# Designing a minibinder for the internalin-like protein of Treponema pedis

The target is an internalin-like protein from Treponema pedis, possibly a single domain of it.

Target sequence: MQGCTALTYLYCGNNQLASLNVQGFTALMYLYCNNNQLNSLNVQGLTALREVGCRNNKITSLNVQDCTALEWLSCYNNKLNEEAFILLFTDLPSRSSYAIKGTCYLYREADPTEGNCTDFTLSPALQAAFNNAKAKNWKMYKFIDSVGAEI

Starting binder sequence: PHEFLANFSEDGEDDLEMLQKMSKEEIKEFLKEQGFEVKEDEKGNIHASKKFGPNRIIYMKAQFTKNGVIFLLQED

All structures and binding effects here are computed predictions, untested by experiment.

## The entrance to the first helix

Replacing serine 9 with glycine and glutamate 10 with arginine makes the modelled interaction much stronger. The binder's Glu10 formed a salt bridge with target Arg108 and touched Phe143 and Ser146. Arg10 engages a different patch of the target, pairing with the negative Glu51, lying against Trp72 and making backbone hydrogen bonds to Tyr32 and Glu51.

In the binder's preceding loop, Ser9 had no steady contact, whereas Gly9 grazes the target and Phe8 settles against target Tyr9 and Tyr30. Glycine may let the loop approach more closely, but neither replacement can be credited alone. This design becomes the parent, on which further replacements are made.

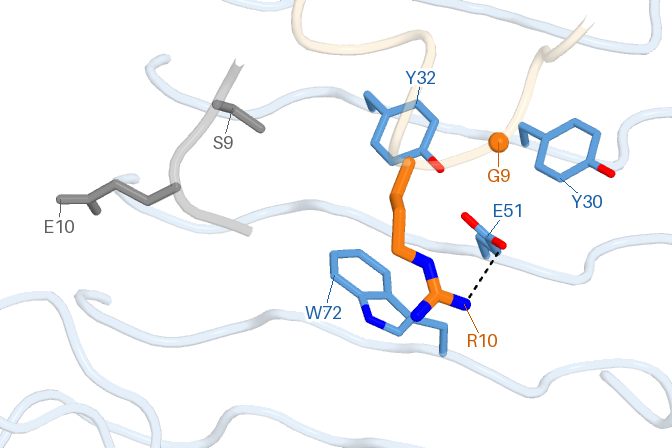
Serine 9 to glycine and glutamate 10 to arginine, with the old binder laid onto the new pose, old side chains in gray, new in orange, and target Tyr30, Tyr32, Glu51 and Trp72 in blue. The close-ups each come from a single predicted structure, whose polar contacts are dashed; the text follows the consensus of the predictions, so the two can differ.

## The pairing strand and the loop before the helix

Glycine 68 to asparagine with leucine 73 to glutamine, both in the binder's fourth strand, lowers predicted affinity. Asn68 adds hydrogen bonds to target Asn14 and Asn15, and Gln73 keeps the backbone pairing with target Thr8 and Tyr9. A polar amide may suit the Tyr9 ring less well than leucine does, though losing the glycine could also matter. The parent stays.

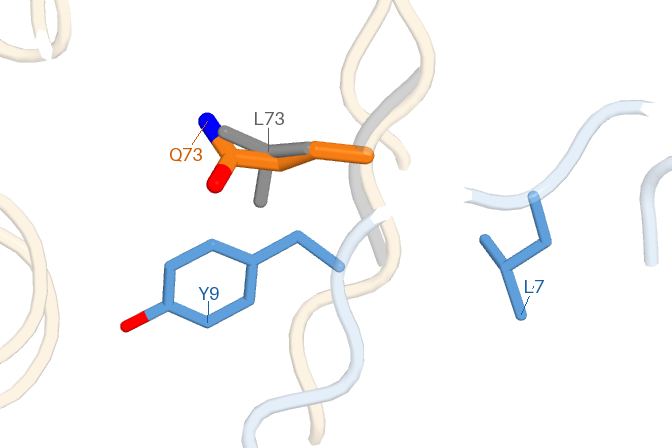
Leucine 73 to glutamine, beside target Leu7 and Tyr9.

With glycine 9 to arginine, the binder is far less likely to bind, by the model. Arg9 gains a salt bridge to target Glu51 but comes near the like charge of target Arg50, and binder Phe8 loses its contacts with target Tyr9 and Tyr30. Repulsion and a displaced loop probably outweigh the new ion pair, and Gly9 is kept.

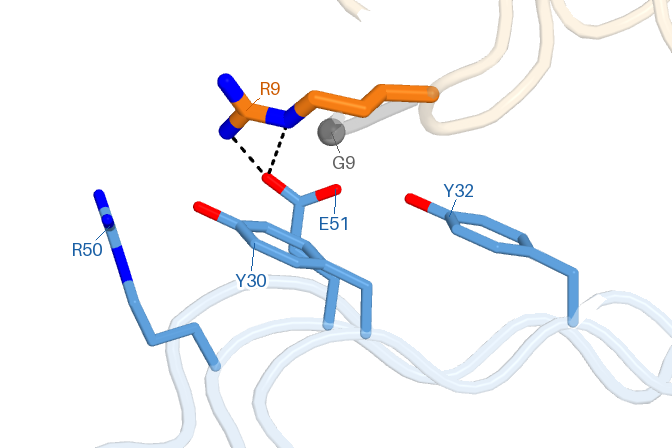
Glycine 9 to arginine, with target Tyr30, Tyr32, Arg50 and Glu51.

## The helix and strand around target Tyr11

Phenylalanine 71 to tyrosine leaves predicted affinity about the same. Either ring rests against target Tyr11 while the backbones pair, so the hydroxyl seems to add little. Elsewhere, binder Asn67 gains a backbone hydrogen bond with target Gln16, while binder Gln20 loses its bonds to target Tyr11 and Asn14. The parent keeps Phe71.

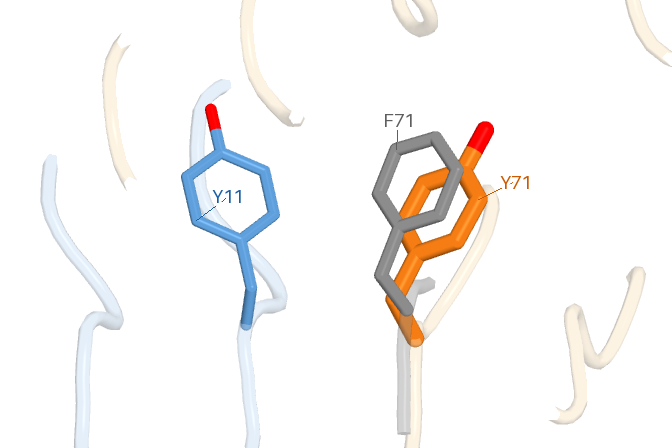
Phenylalanine 71 to tyrosine, next to target Tyr11.

When glutamate 17 to phenylalanine accompanies phenylalanine 71 to tyrosine, the modelled interaction gets much weaker. Glu17, on the binder's helix, only brushed target Tyr11. Phe17 lies against target Asn14, and binder Gln20 loses hydrogen bonds to target Tyr11 and Gly13. Since Tyr71 alone makes little difference, the likely cause is the bulky nonpolar ring beside a polar loop. Neither replacement is kept.

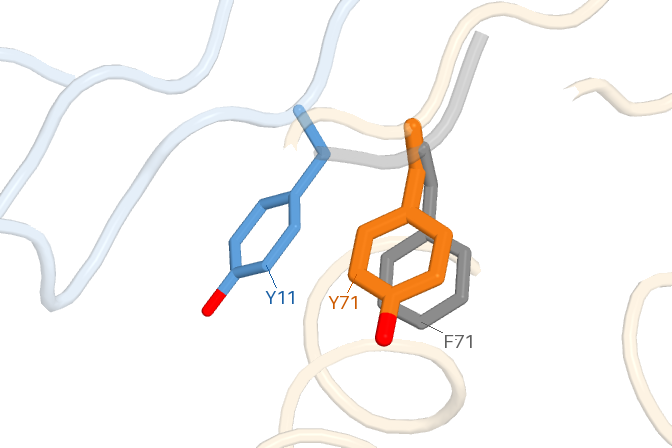
The phenylalanine 71 to tyrosine replacement in this pair, with target Tyr11.

Aspartate 14 to glutamate gives a higher predicted affinity. Neither residue makes steady contact with the target, so the contacts do not explain the gain. Glutamate generally favors helices more than aspartate does, and may steady this one without altering its charge. This design becomes the parent, carrying Gly9, Arg10 and Glu14.

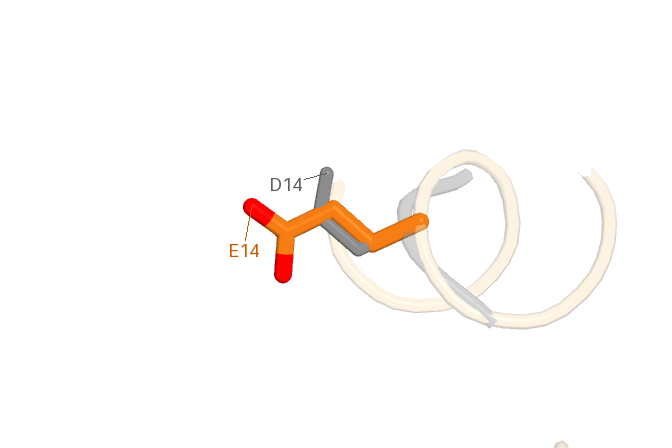
Aspartate 14 to glutamate, with no target residue near enough to draw.

Changing leucine 16 to methionine leaves the modelled interaction essentially unchanged. Both side chains reach from the helix to target Tyr11, which suggests that either medium-sized hydrophobic group can cover the ring. Leu16 stays.

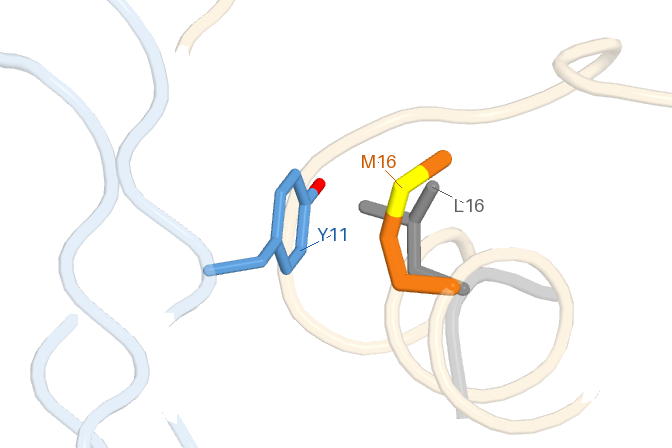
Leucine 16 to methionine, beside target Tyr11.

Combining phenylalanine 71 to tyrosine with leucine 73 to alanine sharply lowers predicted affinity. Both positions keep their backbone pairing, and Ala73 still touches target Tyr9, but binder Gln20 loses its hydrogen bonds to target Gly13 and Asn14. Tyr71 was neutral in the earlier parent, so suspicion falls on alanine, whose methyl group can cover much less of an aromatic ring. The pair is dropped.

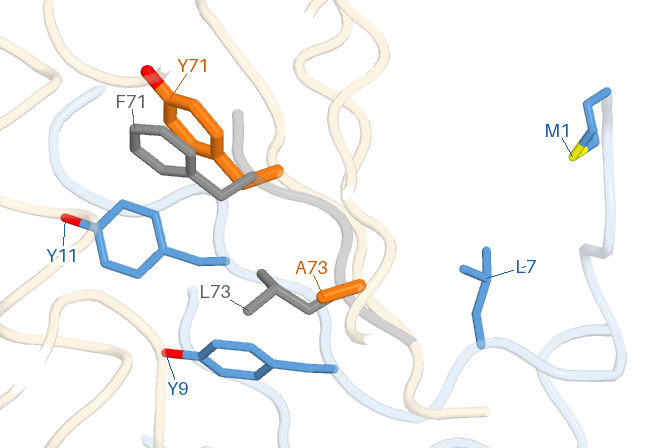
Leucine 73 to alanine and phenylalanine 71 to tyrosine, with target Met1, Leu7, Tyr9 and Tyr11.

## The strand's end and the flanking loops

After glutamine 74 to arginine and glutamate 75 to aspartate, the design is about as likely to bind as the parent, by the model. Arg74 retains the contact with target Ala6 but gives up Gln2. Asp75 makes a backbone hydrogen bond to target Thr8, which Glu75 only skimmed. These small exchanges are not carried forward.

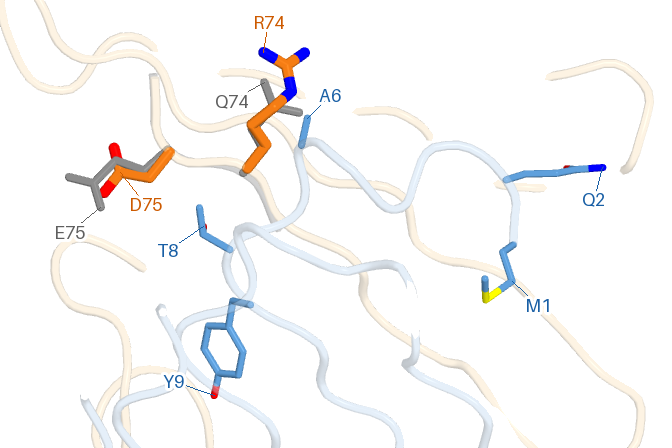
Glutamine 74 to arginine and glutamate 75 to aspartate, near target Gln2, Ala6 and Thr8.

Predicted affinity also holds level with phenylalanine 8 to glutamine. Gln8 lies against target Tyr9 and Tyr30 as the phenyl ring did, so this loop position does not appear to need an aromatic residue. The parent retains Phe8.

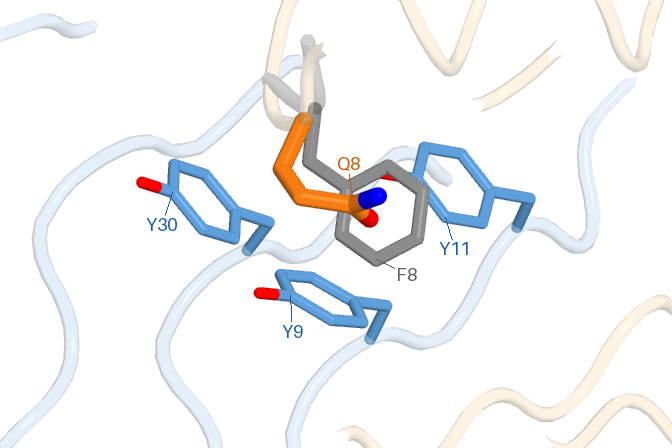
Phenylalanine 8 to glutamine, with target Tyr9, Tyr11 and Tyr30.

Glutamine 20 to tyrosine together with asparagine 67 to serine weakens the modelled interaction. Binder Gln20 hydrogen-bonded to target Asn14 and the Gly13 backbone, whereas Tyr20 merely leans on Asn14. In a binder loop, Ser67 preserves the contacts with target Asn15 and Gln16 and adds a hydrogen bond to the Asn15 backbone. Losing the Gln20 bonds is the more plausible cost, although neither replacement is tested alone. Both are left behind.

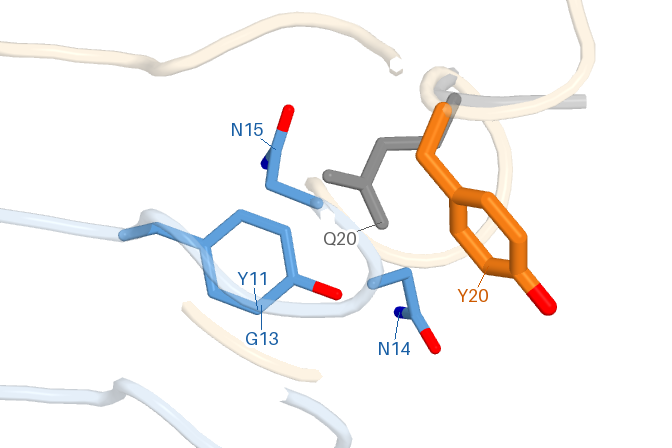
Glutamine 20 to tyrosine, near target Tyr11, Gly13, Asn14 and Asn15.

## Around the target's first strand

Glycine 9 to arginine with leucine 73 to tryptophan makes binding much less likely, by the model. Arg9 again pairs with target Glu51 close to Arg50, while binder Phe8 leaves target Tyr30 and binder Arg10 loses its backbone hydrogen bond to Glu51. Trp73 keeps the strand pairing and touches target Tyr11 as well as Tyr9. Arg9 alone caused a large predicted loss earlier, so this result says little about tryptophan. The parent is unchanged.

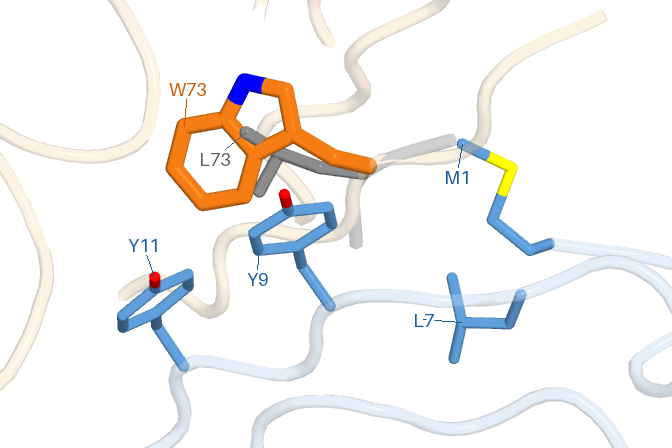
Leucine 73 to tryptophan, with target Met1, Leu7, Tyr9 and Tyr11.

On its own, glutamine 74 to arginine has no clear effect on predicted affinity. Contact with target Ala6 again survives while that with Gln2 disappears, suggesting that the latter contributes little. Gln74 remains.

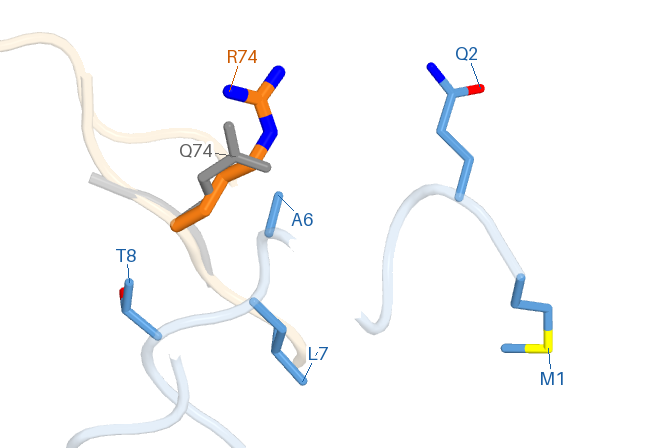
Glutamine 74 to arginine, near target Gln2, Ala6 and Leu7.

With phenylalanine 8 to valine, the modelled interaction is about as strong as before. The shorter side chain reaches target Tyr9 but not Tyr30, so the Tyr30 contact looks dispensable, and losing it is unlikely by itself to explain the Arg9 designs. Valine is not adopted.

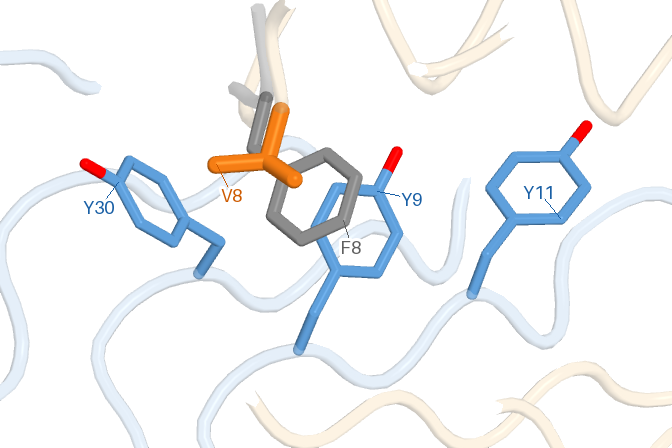
Phenylalanine 8 to valine, with target Tyr9, Tyr11 and Tyr30.

Leucine 72 to methionine plus leucine 73 to arginine brings a far lower predicted affinity. Binder Leu72 sat against target Leu7 and Leu10, but Met72 reaches only Leu7. Arg73 maintains the backbone pairing while placing a charged side chain against target Tyr9. Either replacement could erode the hydrophobic fit along the strand, and both leucines stay.

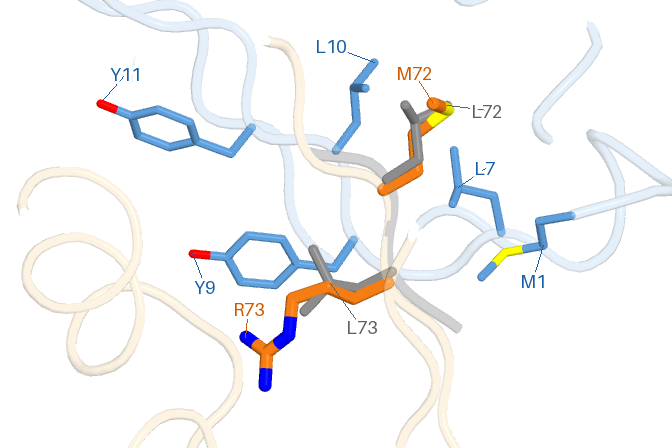
Leucine 72 to methionine and leucine 73 to arginine, with target Leu7, Tyr9 and Leu10.

## The helix face and the third strand

Glutamate 13 to methionine leaves the design similarly likely to bind, by the model. Binder Glu13 made a salt bridge with target Arg55 and a hydrogen bond to Asn34. Met13 gives these up but stays against target Tyr11 and Tyr32 and gains a backbone hydrogen bond to Tyr9. Nonpolar contact and the new bond may offset the loss. The parent keeps Glu13.

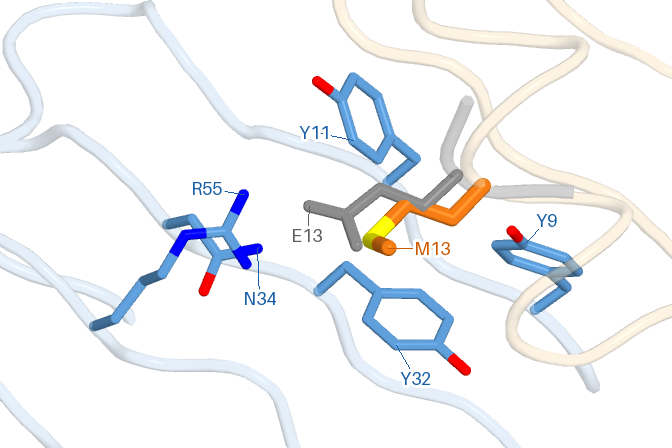
Glutamate 13 to methionine, with target Tyr9, Tyr11, Tyr32, Asn34 and Arg55.

Lysine 61 to valine, in the binder's third strand, produces no appreciable shift in predicted affinity. Val61 rests on target Met1, which lysine hardly reached, but fuller contact with this chain end seems to offer little. Lys61 stays.

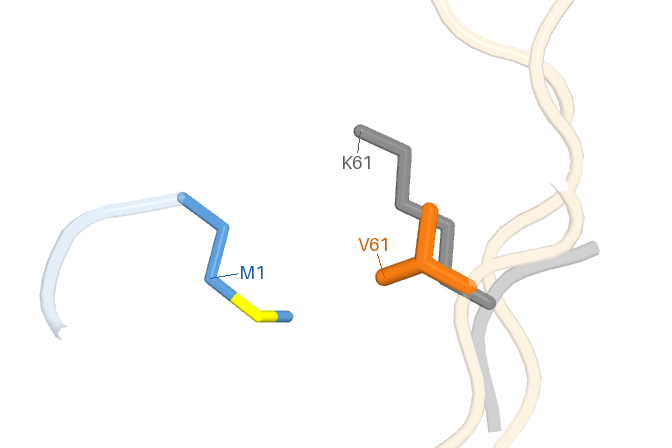
Lysine 61 to valine, beside target Met1.

## The whole interface

The best design carries serine 9 to glycine, glutamate 10 to arginine and aspartate 14 to glutamate. Its predicted affinity is much higher than that of the starting binder, and its interface is modelled with confidence.

Final binder sequence: PHEFLANFGRDGEEDLEMLQKMSKEEIKEFLKEQGFEVKEDEKGNIHASKKFGPNRIIYMKAQFTKNGVIFLLQED

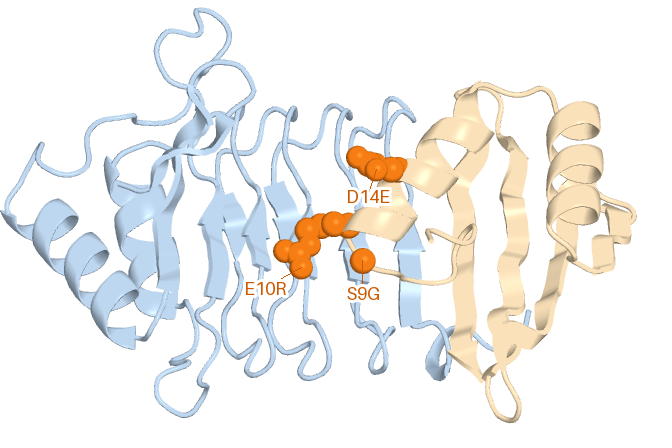
The final complex, with the target in pale blue, the binder in pale orange and side chains that differ from the start as orange spheres.

The predictions favor a binder strand that pairs with target Thr8, Tyr9 and Tyr11 and backs those hydrogen bonds with hydrophobic side chains: an aromatic ring at 71 and leucines at 72 and 73. Every design that replaces Leu73 has lower predicted affinity despite intact pairing, though each also carries another replacement.

Around the binder's helix, they favor glycine at 9 together with arginine at 10, which meets target Glu51 and Trp72, and glutamate over aspartate at 14. A medium-sized hydrophobic residue at 16 covers target Tyr11, glutamate or methionine at 13 lies against Tyr11 and Tyr32, and glutamine at 20 supplies hydrogen bonds to the target's Gly13 and Asn14. Binder positions 8, 61, 74 and 75 tolerate the replacements tried.

The predictions argue against arginine at binder position 9 and, less directly, against aromatic rings at 17 or 20 and small, polar or charged residues at 73. An added salt bridge or hydrogen bond is worth judging by what it displaces as well as by what it forms.